Nanobody designs against an archaeal HK97 gp10 family phage protein

Target sequence (possibly one domain of the protein): MYNWEDRVFRYGRGKIMISAETFRDAYRIIKESARNGNYIYYSEVMDKLKRLGHRKINRGTIGGIVGEVSIMVANSTNPSVYPSAIVVKKNSIEPGKGFWGLDRGTNPPSMVPPDKRREALSEYQETVFSRVDEW

Starting nanobody: QVQLQESGGGLVQPGGSLRLSCAASGRTDGIFTMSWFRQAPGKEREFVATAYWDDGSIFYADSVQGRFTVSRDNAKNTVYLQMNSLKPEDTAVYYCAIPKLNDDGRPKAYWGQGTQVTVSS

Modelled complex:
């Protein structure tokens, strides 16, 4: 059980608040995809969140939303699991650039040098699928 | 959709060699990678090697680097894992995995059933 909290993200001089319920539902969407062995596109996570009535879901916020899911899960698993590893760009198995900025957990993606990212990605993704009952 | 068949496992003495195969059949378009993972009793599944379909790059876990070699047969949609200088700690069930596009254009991870490798004196 995770204790999701509201988060404020800064955009230029403005701020956007994303609710705890948005992170909880993003987590559930990603977990359901992982249980079925499926990667999920950013656009699909956005669409599902919008259907649930969440606001401020767009290309500018979705990276932060799925990143928070990974930070919560990574801090609660050992070795860490990063569920946003399976949230991928369209027609790809690669996550967006923001994944490689995640800096929490026992093996944070931010510590992977750019030239090693393809090598490391398979393992990050495999743990999401194989350990889905642990996170 | 796609079916994966691992083969080539068995019992071998330390220092010996085995060659594993992972053959993909059925719907084989849209493959991103073919990867090998292994799981020993009481341990978590671990990465062994991956081959990328787009540029042919191949990556190995540190524990197998220099002893294991991946090769591809593109015509047969088959990846091989040549395992040399085998050690008792290589004992595991070896799985192949393919992330590929499914019928609806979404990527999915497909797994084989596994093949047992046992290294013992």
């Amino acid at each position: 059980m995770y204790n999701w909290e509201d988060r404020v993200f800064r955009y230029g001089r403005g701020k956007i608040m994303i609710s705890a319920e948005t992170f909880r539902d993003a987590y559930r969407i990603i977990k359901e995809s992982a249980r079925n062995g499926n990667y999920i596109y950013y656009s699909e996570v956005m669409d599902k969140l919008k259907r649930l009535g969440h606001r401020k879901i767009n290309r500018g916020t979705i990276g932060g939303i799925v990143g928070e899911v990974s930070i919560m899960v990574a801090n609660s698993t050992n070795p860490s699991v990063y569920p946003s590893a399976i949230v991928v760009k369209k027609n790809s198995i690669e996550p967006g650039k923001g994944f490689w900025g995640l800096d929490r957990g026992t093996n944070p993606p931010s510590m992977v040098p750019p030239d090693k990212r393809r090598e490391a990605l398979s393992e990050y993704q495999e743990t999401v699928f194989s350990r889905v009952d642990e996170w | 959709q796609v079916q994966l068949q691992e083969s080539g496992g068995g019992l071998v003495q330390p220092g010996g060699s085995l060659r594993l195969s992972c053959a993909a059949s059925g719907r084989t378009d849209g493959i991103f990678t073919m990867s090998w993972f292994r799981q020993a009793p009481g341990k978590e599944r671990e990465f062994v090697a991956t081959a990328y379909w787009d540029d042919g790059s191949i990556f190995y876990a540190d524990s197998v680097q220099g002893r294991f070699t991946v090769s591809r047969d593109n015509a047969k949609n088959t990846v091989y894992l040549q395992m040399n200088s085998l050690k008792p700690e290589d004992t595991a069930v070896y799985y192949c995995a393919i992330p590929k596009l499914n019928d609806d254009g979404r990527p999915k991870a497909y797994w084989g059933q596994g093949t047992q490798v046992t290294v013992s004196s």

All structures and binding outcomes here were predicted by computation, and none came from an assay. Residues are numbered sequentially along each chain, not by an antibody scheme.

The site on this HK97 gp10 family protein combined a helical face, running from about D115 to F129, with loops around G37 to Y41 and N91 to E94. In the starting model, the nanobody's CDR2 gathered around target R118, CDR1 rested on the N91 loop, and CDR3 made backbone hydrogen bonds to target G37, Y39 and Y41. Framework residues covered target S122, E123 and E126. Each design was built from and compared with the reference, meaning the best design so far, initially the starting nanobody.

Under L101->H in CDR3, interaction with the target was predicted to be strongly disfavored. The leucine had only grazed target Y41 and N91, and the variant could not be placed reliably on the target. Such light contacts did not explain the loss, though the leucine may have helped shape CDR3.

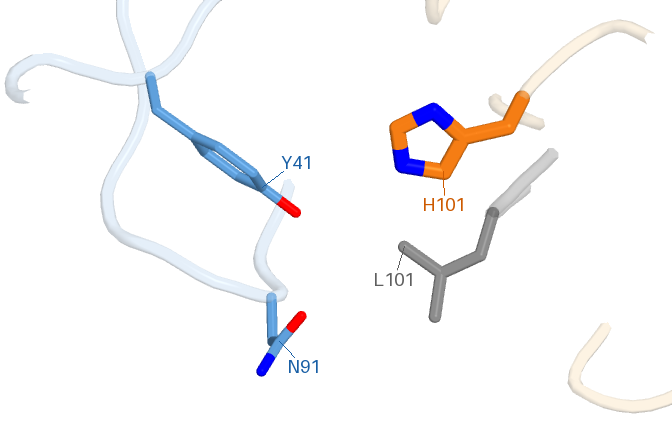
L101->H laid onto the reference pose near target Y41 and N91, with the old side chain gray, the new one orange and target residues blue. Only one of the repeated predictions is pictured each time, with dashes for its possible hydrogen bonds; the description keeps to bonds found in a majority of the models.

Our calculations indicated that F32->L in CDR1 with Y52->D in CDR2 strongly disfavored complex formation. F32 had rested on target N91, S92 and I93, while Y52 lay against target R118 and hydrogen-bonded to its backbone. No dependable binding geometry emerged. Removing both rings plausibly cost too much packing, but neither mutation could be blamed alone.

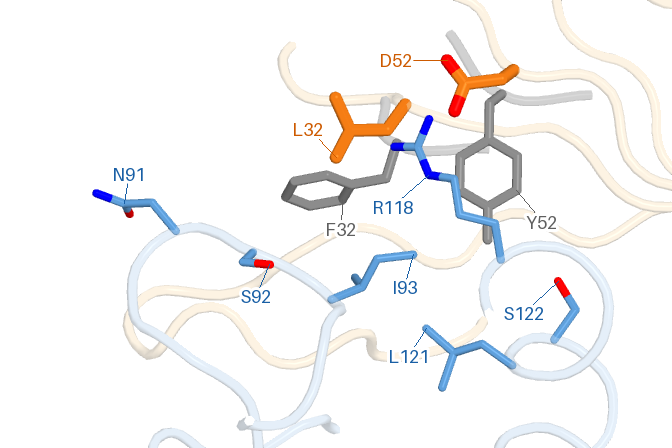
F32->L and Y52->D laid onto the reference pose, with target N91 to I93, R118, L121 and S122.

The variant combining T33->P in CDR1 with F59->L in CDR2 was dropped, as it was predicted to bind far worse. T33 had just brushed target I93, and F59 had covered target R118 and E119. The modelled complex was too uncertain to show new contacts. Proline may have strained CDR1, leucine may have covered the helix poorly, or both.

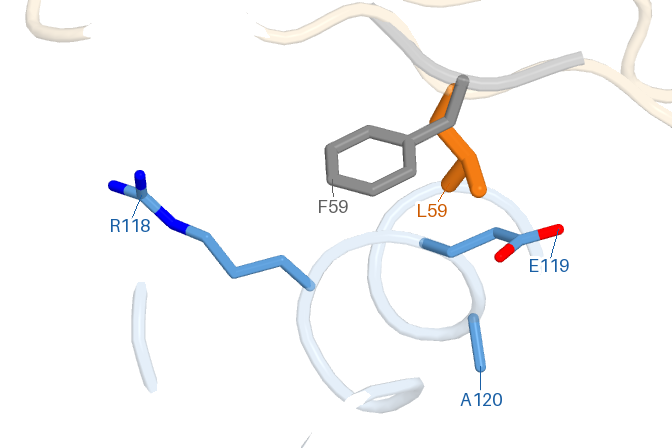
F59->L laid onto the reference pose beside target R118, E119 and A120.

With R106->H in CDR3, the predicted interaction was essentially unaffected, and the reference stayed. The arginine's salt bridge to target E44 became a hydrogen bond, and the histidine packed against target Y41 as well as E44. Binder F37 also picked up target S122. The added packing may have offset the lost charge pair.

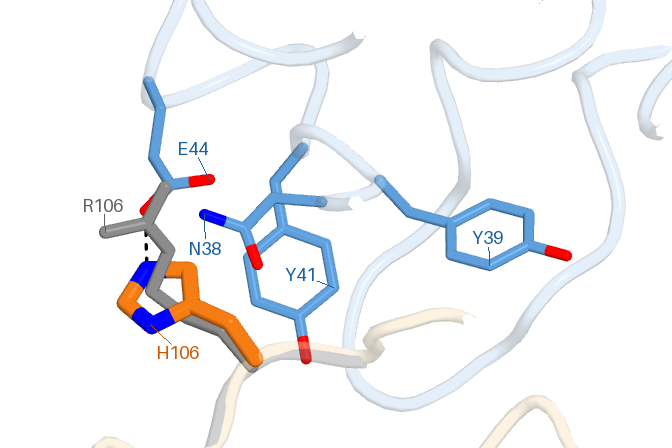
R106->H with target N38, Y39, Y41 and E44.

Calculations indicated that Y52->W favored complex formation, and this design became the reference. The tyrosine's hydrogen bond to the backbone of target R118 was lost, but tryptophan still lay against R118 and also reached target I93, E94 and L121. Binder F37 gained contact with target S122. The larger ring probably helped by spanning the space between the target's loop and helix.

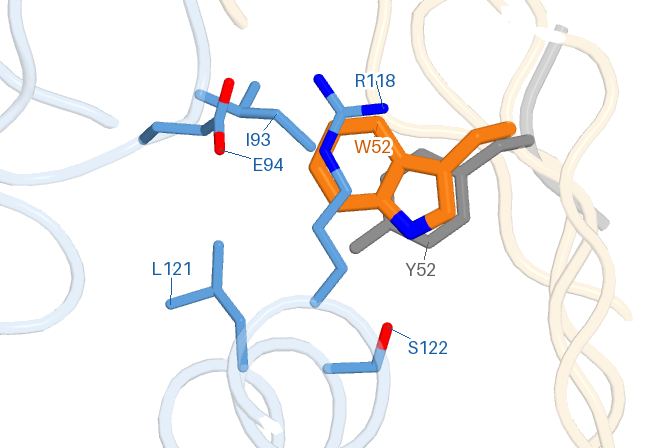
Y52->W among target I93, E94, R118, L121 and S122.

The A109->L variant in CDR3 was a keeper, predicted to bind better, and became the reference with W52 retained. Both alanine and leucine made a backbone hydrogen bond with target G37 and touched target F129. With the partners unchanged, the likely gain was fuller hydrophobic contact against the F129 ring.

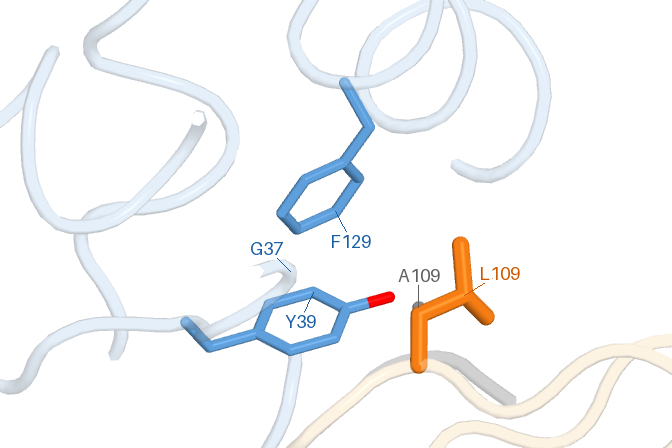
A109->L with target G37, Y39 and F129.

Under F59->Y, the computed interaction was about the same, so the mutation was not adopted. Tyrosine lay on target R118 and E119 as phenylalanine had, suggesting that the ring did the work and the hydroxyl was simply tolerated.

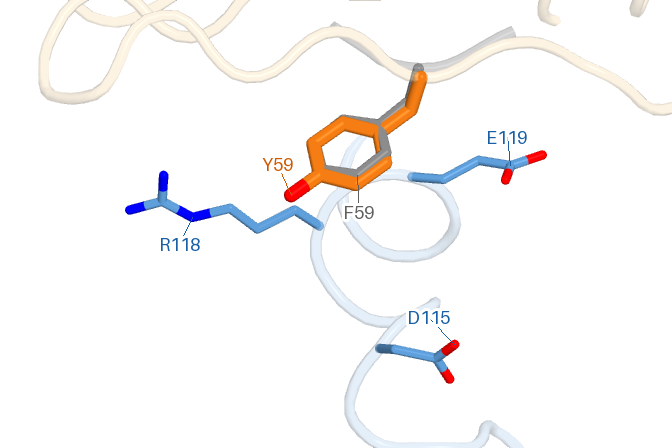
F59->Y beside target D115, R118 and E119.

Our calculations indicated that K108->V in CDR3 strongly disfavored complex formation. The lysine had only skimmed target N36 through Y39, and valine skimmed N38 alone. Next door, however, binder R106 lost its packing against target N38 and Y39, and binder P107 lost its backbone hydrogen bond with Y39. A side chain branched close to the backbone may have shifted this stretch of CDR3.

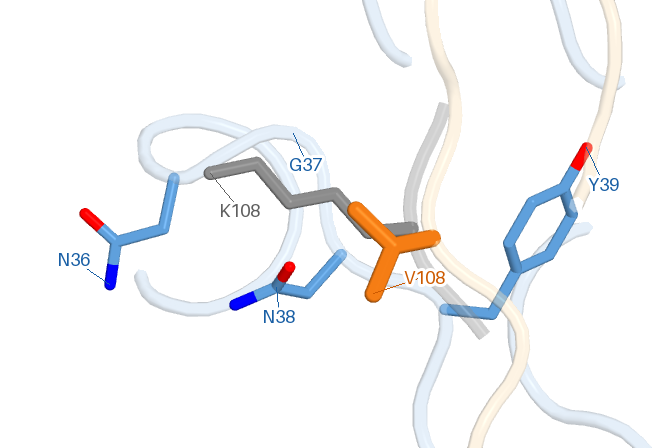
K108->V with target N36, G37, N38 and Y39.

The F59->L variant, this time without a second mutation, was dropped for far worse predicted binding. The ring's packing on target R118 and E119 gave way to a complex that could not be modelled with confidence. Since tyrosine had been tolerated, the position seemed to need a flat aromatic face against these long side chains, and hydrophobicity alone was not enough.

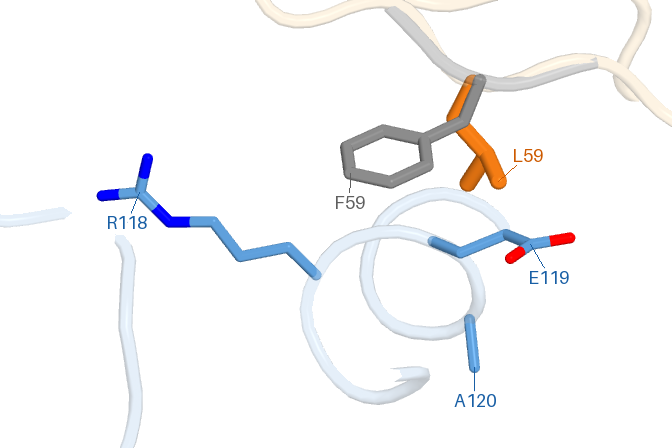
F59->L superimposed on the reference pose, with target R118, E119 and A120.

With F59->Y and the CDR3 mutation P99->V together, interaction was predicted to be favored, and both passed into the new reference. Y59 kept target R118 and E119 as partners, and V99 sat against target Y39 and I93 as proline had. Elsewhere, binder S57 gained a hydrogen bond to target R118 and binder D62 a salt bridge to target K116, although binder D54 came near the like-charged target E94. Because F59->Y alone had been neutral, the gain probably came from valine or from the pairing, perhaps through a small resettling of the interface.

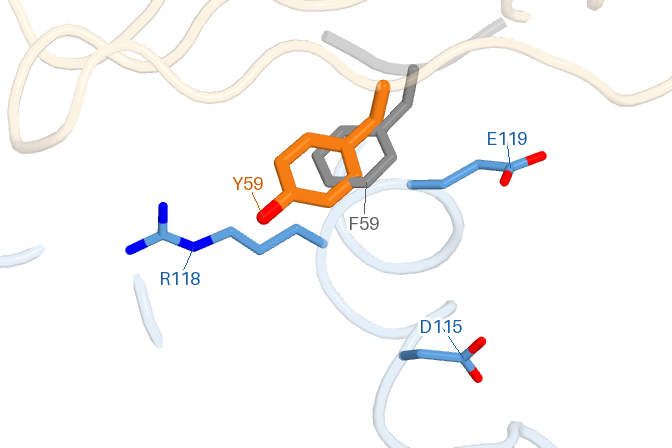
F59->Y in the double mutant, with target D115, R118 and E119.

The calculations showed W52->E strongly disfavoring complex formation. Glutamate formed a salt bridge with target R118 but gave up the tryptophan's packing on target I93, E94, R118 and L121. Binder D54 and D55 also lost their own salt bridges to R118. The extra acid apparently competed for an arginine that was already paired, while leaving the ring's space unfilled.

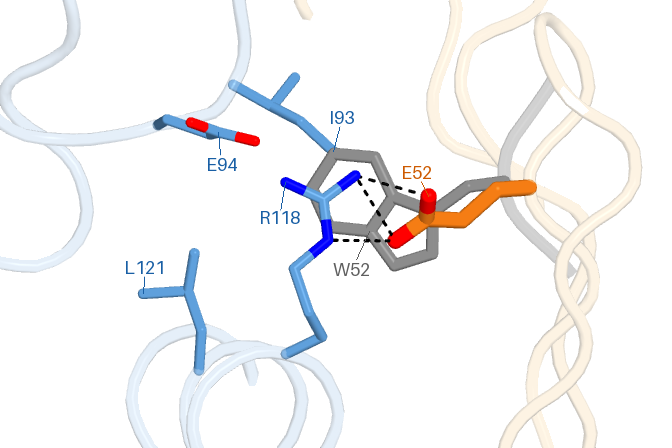
W52->E with target I93, E94, R118 and L121.

The variant carrying V99->R and K108->R was discarded, being expected to bind worse. Where valine had packed on target Y39 and I93, R99 hydrogen-bonded to target Y39, Q125 and the S122 backbone, and lay against I93 and S122. R108 kept the hydrogen bond to the target N36 backbone that lysine made in this reference, and added contacts with target G37 and N38. Yet binder S57, N102 and L109 lost their hydrogen bonds to target R118, N38 and G37, respectively. Fitting in the arginines may have displaced more useful contacts, though their separate effects were unresolved.

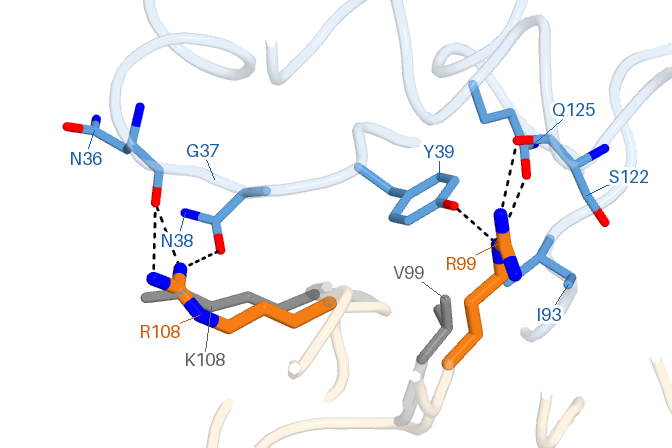
V99->R and K108->R with target N36 to Y39, I93, S122 and Q125.

Under D55->G with Y59->R, both in CDR2, the modelled interaction was strongly disfavored. Glycine gave up the salt bridge to target R118. R59 left R118, packing on target E119 and A120 and pairing with target E123. Binder S57 also lost R118, binder F47 lost target S122, and the binder's E44 approached the like-charged target E134. The new salt bridge seemingly could not make up for the looser hold on R118, to which either mutation could have contributed.

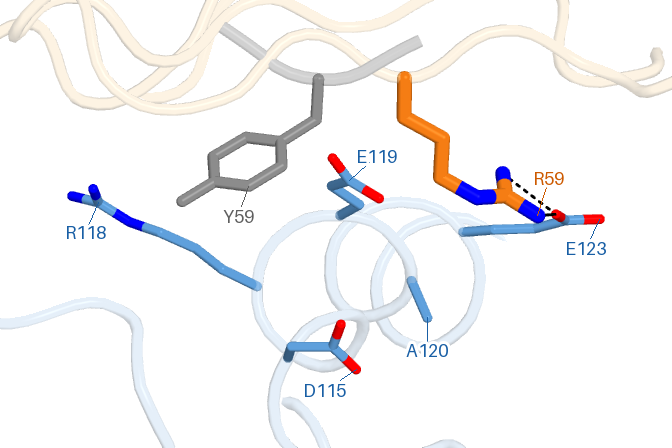
Y59->R with target D115, R118, E119, A120 and E123.

Our calculations indicated that T50->V in CDR2 was neutral toward complex formation, and threonine stayed. It had lightly touched target S122, and the similarly sized valine only grazed target R118 and S122, so the hydroxyl appeared to matter little.

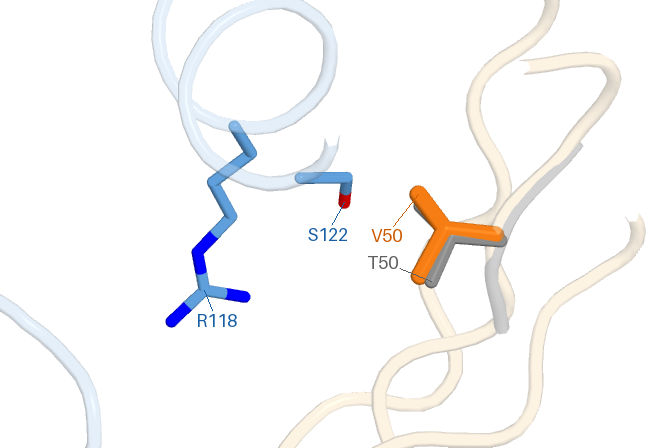
T50->V near target R118 and S122.

The G30->S variant in CDR1 brought no real predicted gain or loss and was not kept. Neither residue held a lasting contact with the target. Binder V99 lost its packing on target I93, at no evident cost.

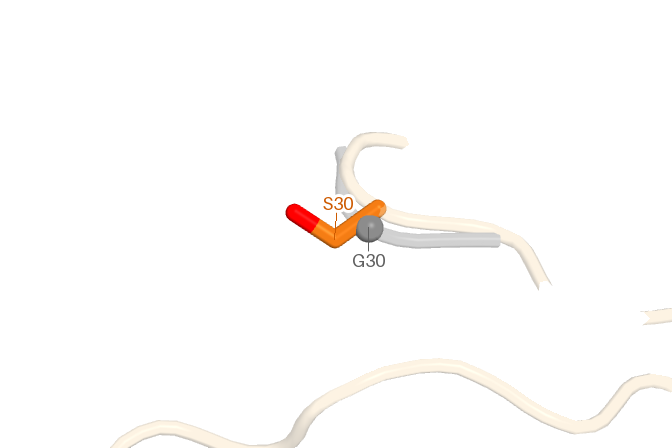
G30->S, with no target residue close enough to be drawn.

Under K108->I, interaction with the target was predicted to be disfavored. Isoleucine packed against target N38 but lost the lysine's hydrogen bond to the target N36 backbone, and binder N102 lost its hydrogen bond to N38. As with valine, a branched nonpolar side chain seemed a poor match for this polar loop.

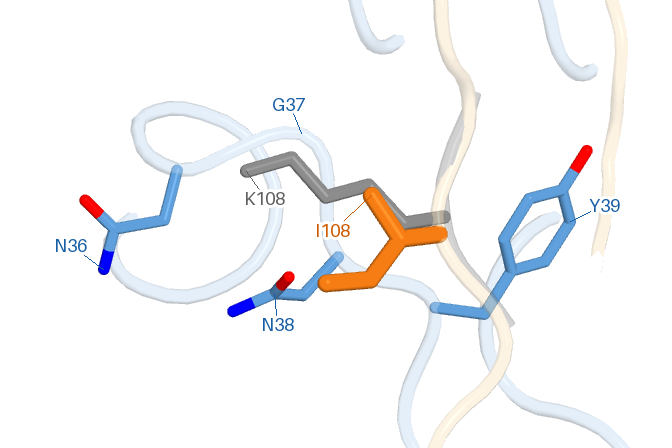
K108->I with target N36, G37, N38 and Y39.

The best design overall carried Y52->W, F59->Y, P99->V and A109->L. It was predicted to bind far better than the starting nanobody, with a confidently modelled interface.

Final nanobody: QVQLQESGGGLVQPGGSLRLSCAASGRTDGIFTMSWFRQAPGKEREFVATAWWDDGSIYYADSVQGRFTVSRDNAKNTVYLQMNSLKPEDTAVYYCAIVKLNDDGRPKLYWGQGTQVTVSS

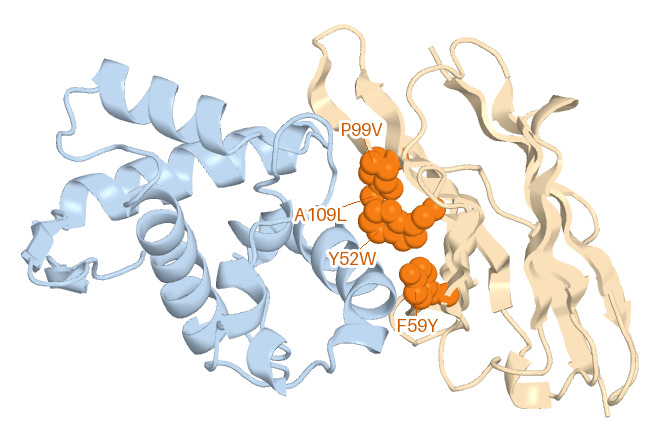
The whole final complex, with the target pale blue, the binder pale orange and side chains that differ from the start as orange spheres.

Taken together, the predictions favored a binder that surrounded target R118 with rings and acids: tryptophan at 52, reaching target I93 and L121, an aromatic at 59, and aspartates at 54 and 55. In CDR3 they favored leucine at 109 against target F129, valine at 99 (tested alongside Y59) against target Y39 and I93, and lysine at 108, with the backbone hydrogen bonds to target G37 and Y39 intact. Binder F32, F37, F47 and W111 supplied further aromatic packing, though none was tested alone, while positions 30, 50 and 106 tolerated the substitutions tried. The predictions argued against an acid at 52, leucine at 59, histidine at 101 and branched nonpolar residues at 108, and against adding charged contacts at the expense of existing packing and hydrogen bonds.